Designing a minibinder against a DUF2147 protein

How can a small binder cover a surface that mixes greasy side chains, charged groups and exposed backbone? Nonpolar patches call for close packing, while polar groups need new partners when they lose contact with water. The site on this target, a DUF2147 domain-containing protein from Alphaproteobacteria, makes both demands. Every structure and binding effect described here is computed, and none is measured.

Target sequence: MTATARAAFMAMLLVAGARSAAADGALAGDVTGRWATPGVSAIVELSPCAAERSTLCGTIRWLWEAVDDKGRPRLDSRNADATLRSRPLLGLAILSGLKPRQAGGWEGRIYNPEDGQTYRATVSRHATDTLQIEGCVLFVCQKQVWWKASVLAEALR

Starting binder: MKKKFQLLDFGRERYSPKIRKALEKADKMLEEQAEKNKARKGLSPEVRAAIRELIKLKRELKKKNR

The 66-residue binder meets the target with an N-terminal loop, two helices and the loop connecting them. Each candidate makes replacements in the parent sequence, the best binder so far.

Problem: What do R52W and K58W, both in the second helix, do together?

Solution: Predicted affinity decreases sharply. Binder Arg52 hydrogen-bonds to the backbone of target Ala155 and Arg157, and binder Lys58 to that of target Gly39 and Val40. The tryptophans offer only packing, Trp52 against target Leu156 and Trp58 against target Trp64 and Glu65. Lost hydrogen bonds may be the cause, though this pair cannot separate the two positions.

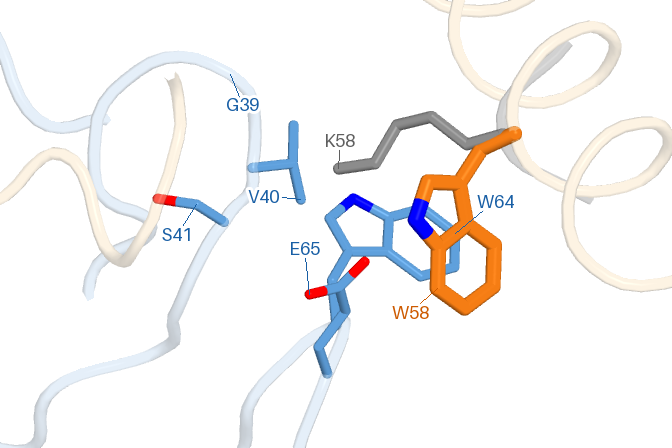
K58W near target Gly39, Val40, Trp64 and Glu65, with the old side chain gray, the new one orange and target residues blue. In every panel, a dashed line is a polar contact in that particular model; the description keeps to bonds found in a majority of the models.

Problem: How does A34D in the first helix fare alongside K58Q?

Solution: The candidate is predicted to bind far worse, with no reliable bound arrangement. Binder Ala34 only grazes target His126, Ala127, Thr130 and Trp147, where a carboxylate may fit poorly. Glutamine at 58 lacks lysine's reach and charge, so either replacement could be responsible.

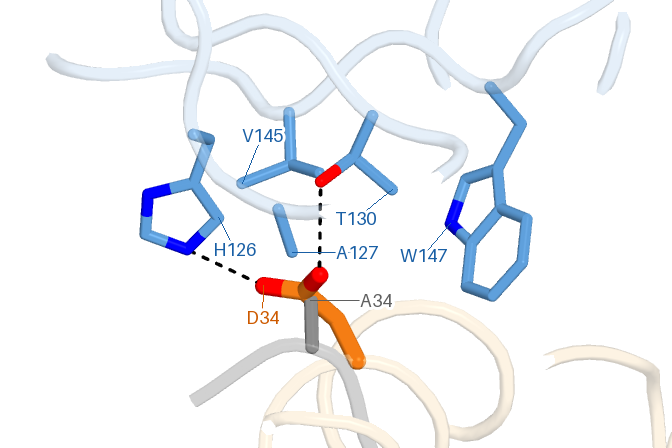
A34D beside target His126, Ala127, Thr130 and Trp147.

Problem: What does K58I do alone?

Solution: Predicted binding is greatly reduced, and the binder cannot be placed with confidence. Isoleucine's side chain cannot hydrogen-bond to target Gly39 and Val40. Lysine probably suits this spot because its amine serves that backbone while its carbon chain lies against target Trp64.

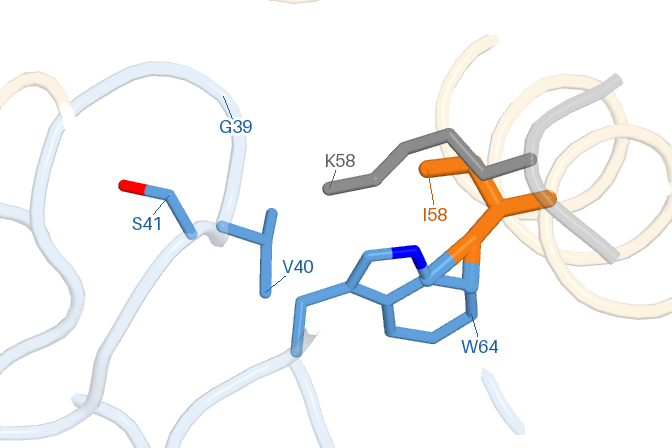
K58I with target Gly39, Val40, Ser41 and Trp64.

Problem: What follows from A39V in the connecting loop?

Solution: Predicted binding is essentially unchanged. Both residues bond to target Thr128 through their own backbone, which needs no particular side chain.

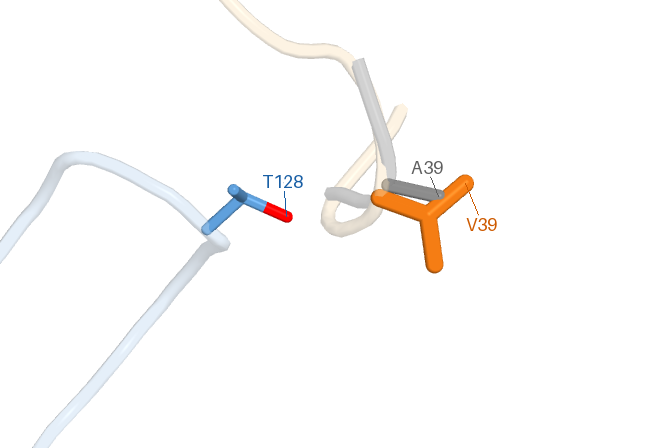
A39V next to target Thr128.

Problem: How do R14D in the N-terminal loop and L54W in the second helix combine?

Solution: Predicted affinity decreases. Binder Asp14 gives up arginine's salt bridge to target Glu65, while Trp54 rests on target Gly39 as leucine does. The binder's loop also exchanges contacts, with Leu7 losing its backbone bond to target Gln142. Neither replacement can be singled out.

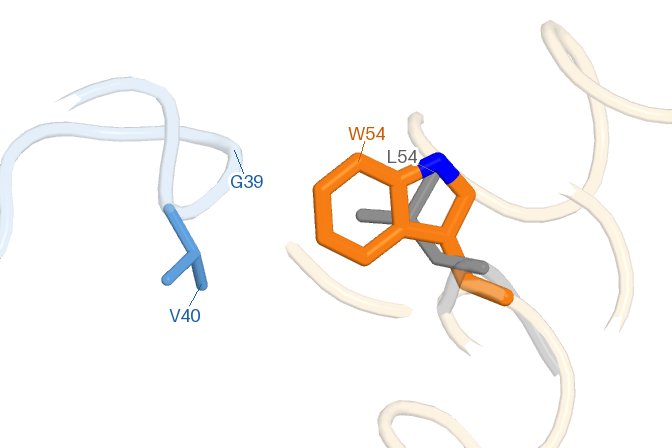
L54W beside target Gly39 and Val40.

Problem: What is the effect of R52Q?

Solution: The candidate is predicted to bind about as well as the parent sequence. Glutamine keeps the hydrogen bond to the backbone of target Ala155, and the lost bond to target Arg157 appears dispensable.

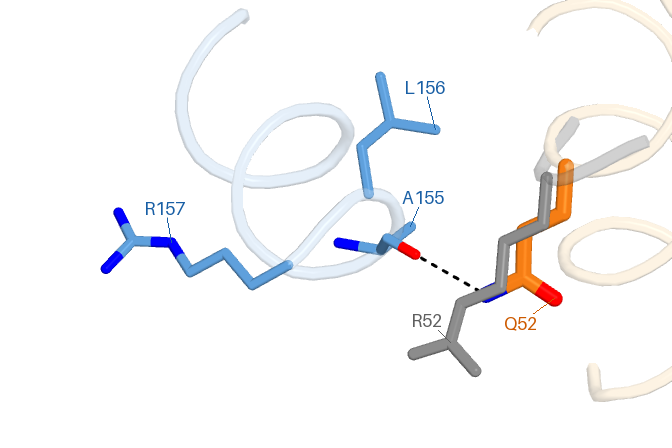
R52Q with target Ala155, Leu156 and Arg157.

Problem: And R52G, which removes that side chain?

Solution: Predicted affinity holds about level. Glycine makes no lasting target contact, and binder Arg14 also loses its salt bridge to target Glu65. Binder Arg52 thus seems to add little, which points toward K58W in the earlier tryptophan pair.

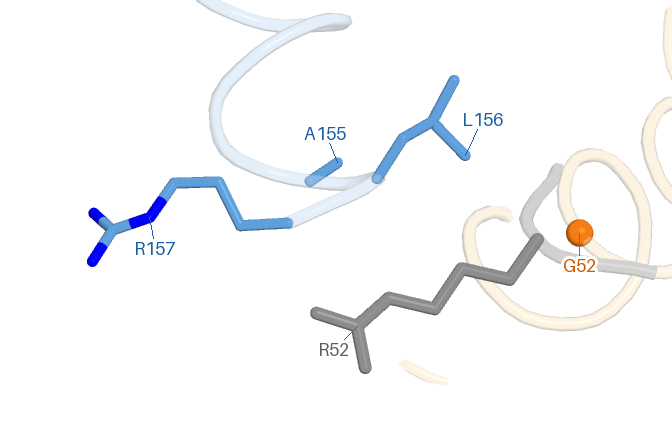
R52G near target Ala155, Leu156 and Arg157.

Problem: What happens with L7R and F10L in the N-terminal loop?

Solution: There is no clear change in predicted binding. Binder residue 7 leaves target Ile110 and the Gln142 to Gln144 strand for target Pro38. Binder Leu10 keeps target Leu63, trades other packing for target Pro113, and bonds through its backbone to target Arg74 and Glu114. Binder Phe5 picks up target Ile110 and Gln144, so the loop may compensate by rearranging.

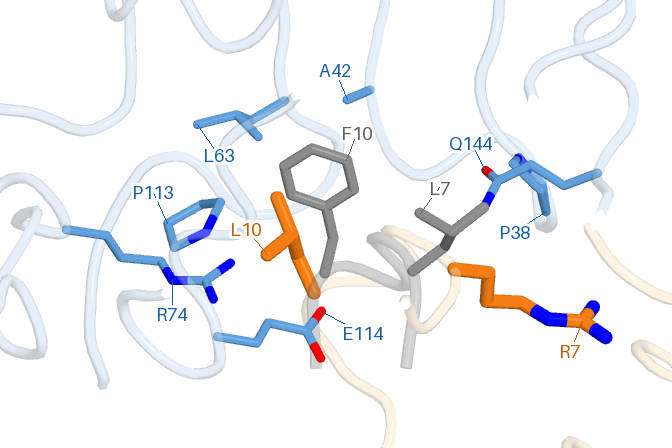
L7R and F10L among target Pro38, Leu63, Arg74, Pro113, Glu114 and Gln144.

Problem: What does I55V do in the second helix?

Solution: Predicted affinity increases, and this candidate becomes the parent sequence. Valine, one carbon smaller, stays against target Trp64 and Leu156 but loses target Val40 in this model. The contacts do not explain the gain.

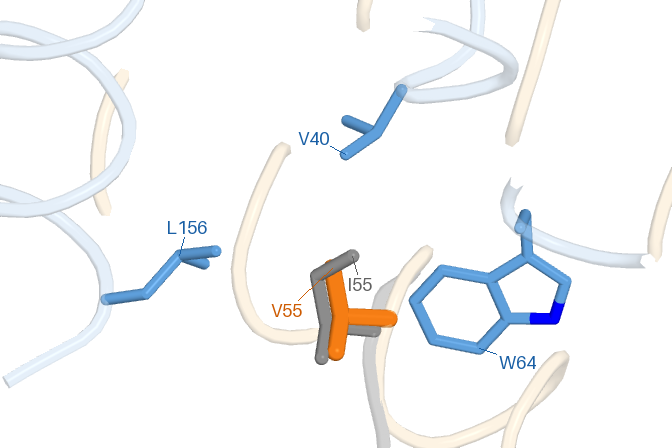
I55V with target Val40, Trp64 and Leu156.

Problem: How does the connecting loop respond to K38P?

Solution: Predicted binding stays much the same, so lysine remains. Proline loses a hydrogen bond to target His126 but preserves the packing on target Ala127 and the backbone bonds to target Thr128, which probably matter more.

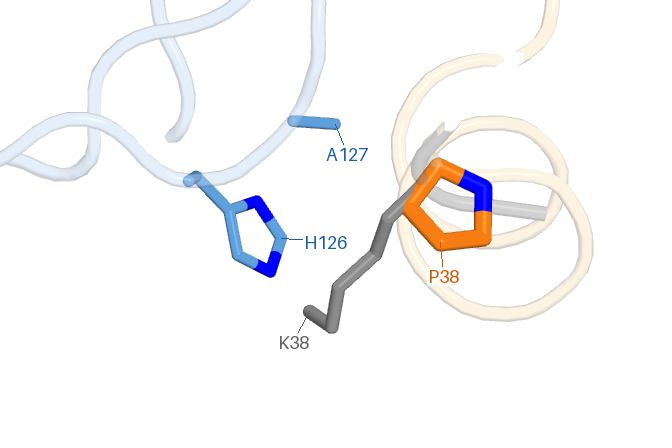
K38P beside target His126 and Ala127.

Problem: What comes of L23W in the first helix?

Solution: The candidate is predicted to bind better, and Trp23 joins Val55 in the parent sequence. Leucine reaches only target Gly39, whereas the broad indole also covers target Pro38, and aromatic rings often stack well on proline. Other gains may help: binder Arg14 pairs with target Glu114, and binder Ile51 meets target Leu156.

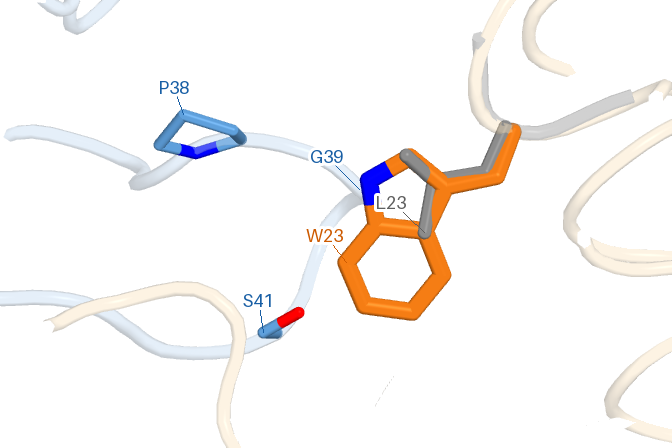
L23W near target Pro38, Gly39 and Ser41.

Problem: What about the charge-conserving pair R14K and E35D?

Solution: Predicted affinity scarcely moves, and neither is kept. Binder Lys14 loses the salt bridge to target Glu114 but also escapes the like charge of target Arg74, effects that may cancel. In the binder's first helix, Asp35 still hydrogen-bonds to target His126.

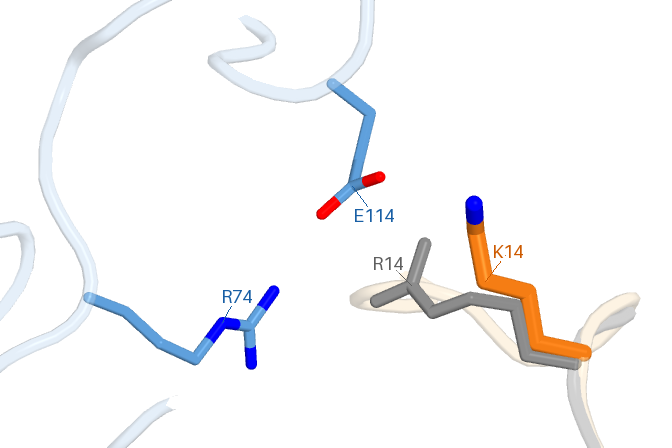
R14K with target Arg74 and Glu114.

Problem: How do A34E and V55Q fare together?

Solution: Predicted binding is severely reduced, and no dependable complex emerges. The pair puts a charge at a position facing target Trp147 and an amide where valine meets target Trp64 and Leu156. Burying either polar group could be costly.

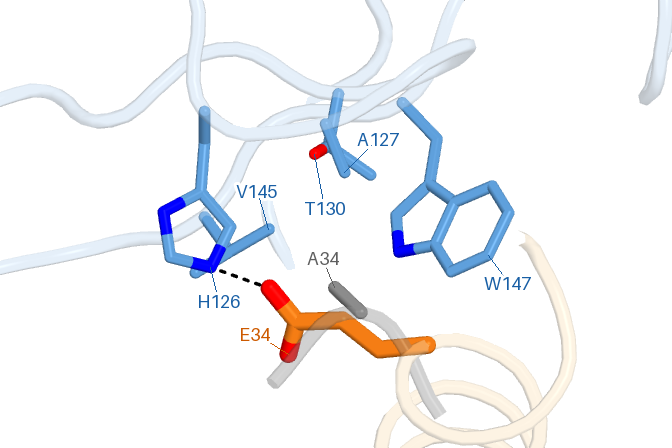
A34E beside target His126, Ala127, Thr130 and Trp147.

Problem: What does L54F do by itself?

Solution: A large decrease in predicted affinity results. Phenylalanine still touches target Gly39, but the binder's N-terminal loop shifts, with Leu8 leaving target Ile94 and Phe10 leaving target Ser41 and Ala42. A ring here may disturb how the binder sits. Size alone is an incomplete explanation, since the earlier candidate carrying the larger tryptophan suffers less.

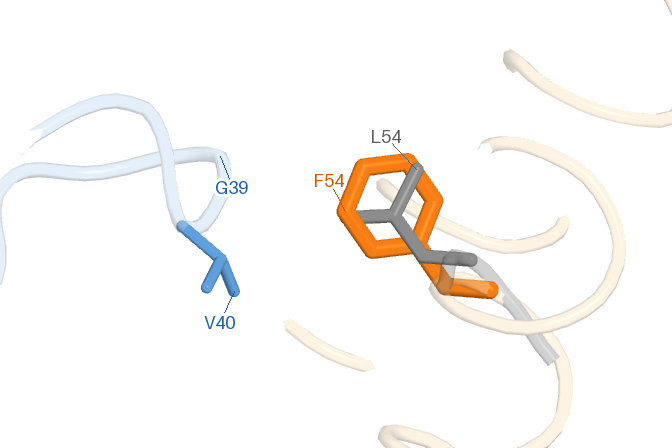
L54F next to target Gly39 and Val40.

Problem: What is the effect of F10L alone?

Solution: Predicted binding is about unchanged, and phenylalanine stays. Leucine retains target Ser41 and Ala42 and exchanges target Ile60 and Leu63 for Pro113, so an aromatic ring seems unnecessary here.

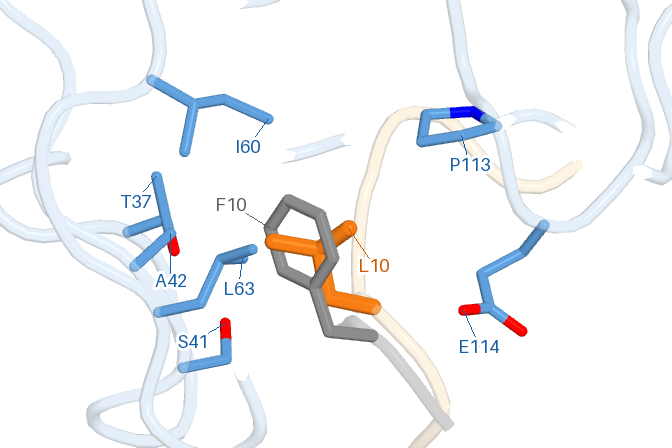
F10L among target Ser41, Ala42, Ile60, Leu63 and Pro113.

Problem: What happens with F5K near the binder's N-terminus?

Solution: The candidate is predicted to bind about equally well and is not carried forward. Packing against target Tyr119, Cys136, Val137 and Gln142 disappears. New backbone bonds, from binder Lys5 to target Gln142 and binder Leu8 to target Asn112, may offset the loss.

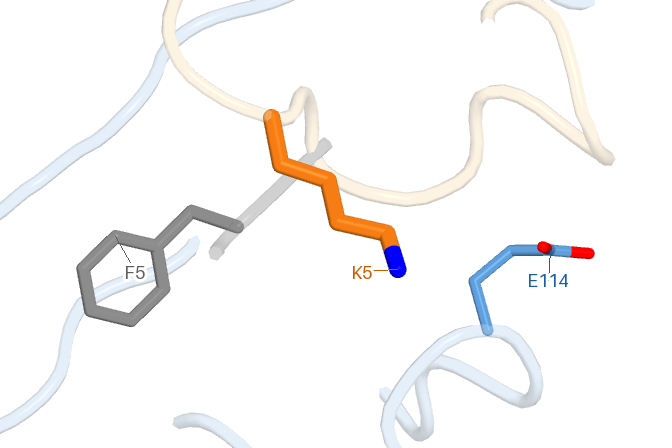
F5K with target Glu114, the old binder overlaid on the new pose.

Problem: How do L8W in the N-terminal loop and K62R in the second helix combine?

Solution: Predicted binding is improved, and both enter the parent sequence. Binder Trp8 keeps target Ile94, swaps target Thr37 and Ile110 for Ile60, Asn112, Pro113 and Glu114, and adds a backbone bond to target Gln144. Binder Arg62 repeats lysine's packing and hydrogen bond with target Trp64. The contacts change mainly around the tryptophan, but neither replacement is tested alone.

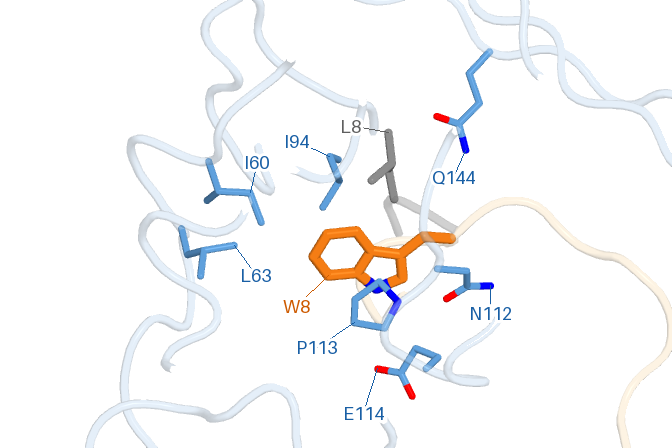
L8W among target Ile60, Ile94, Asn112, Pro113, Glu114 and Gln144.

The best design overall carries L8W, L23W, I55V and K62R. It is predicted to bind far better than the starting binder, and its interface is modelled with confidence.

Final binder: MKKKFQLWDFGRERYSPKIRKAWEKADKMLEEQAEKNKARKGLSPEVRAAIRELVKLKRELRKKNR

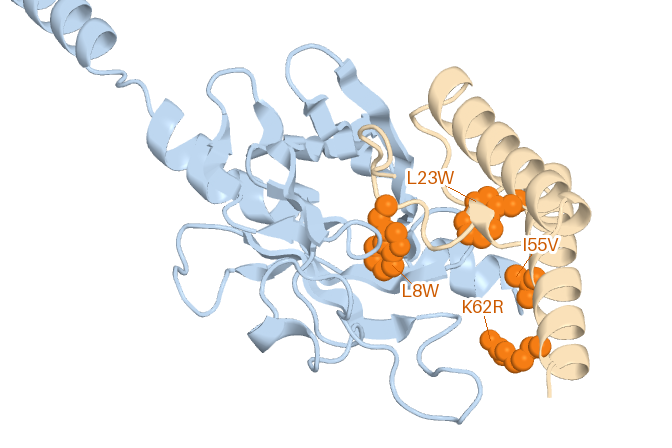
The whole final complex, with the target pale blue, the binder pale orange and side chains that differ from the start as orange spheres.

What, then, does this target want? The predictions favor a binder that closely surrounds target Pro38, Gly39, Val40 and Trp64. That means lysine at binder position 58 to hydrogen-bond with the backbone, tryptophan at 23 to cover the proline, leucine at 54 and a compact valine at 55. They also favor tryptophan at 8, against target Ile94 and Pro113, together with arginine at 62.

Binder positions 5, 7, 10, 38, 39 and 52 each accept some change with little predicted effect, often where backbone bonds persist or a loop can adjust. The predictions argue against replacing binder Lys58 or placing an aromatic ring at 54. They also disfavor acidic residues at 34 and glutamine at 55, although that evidence comes only from paired replacements.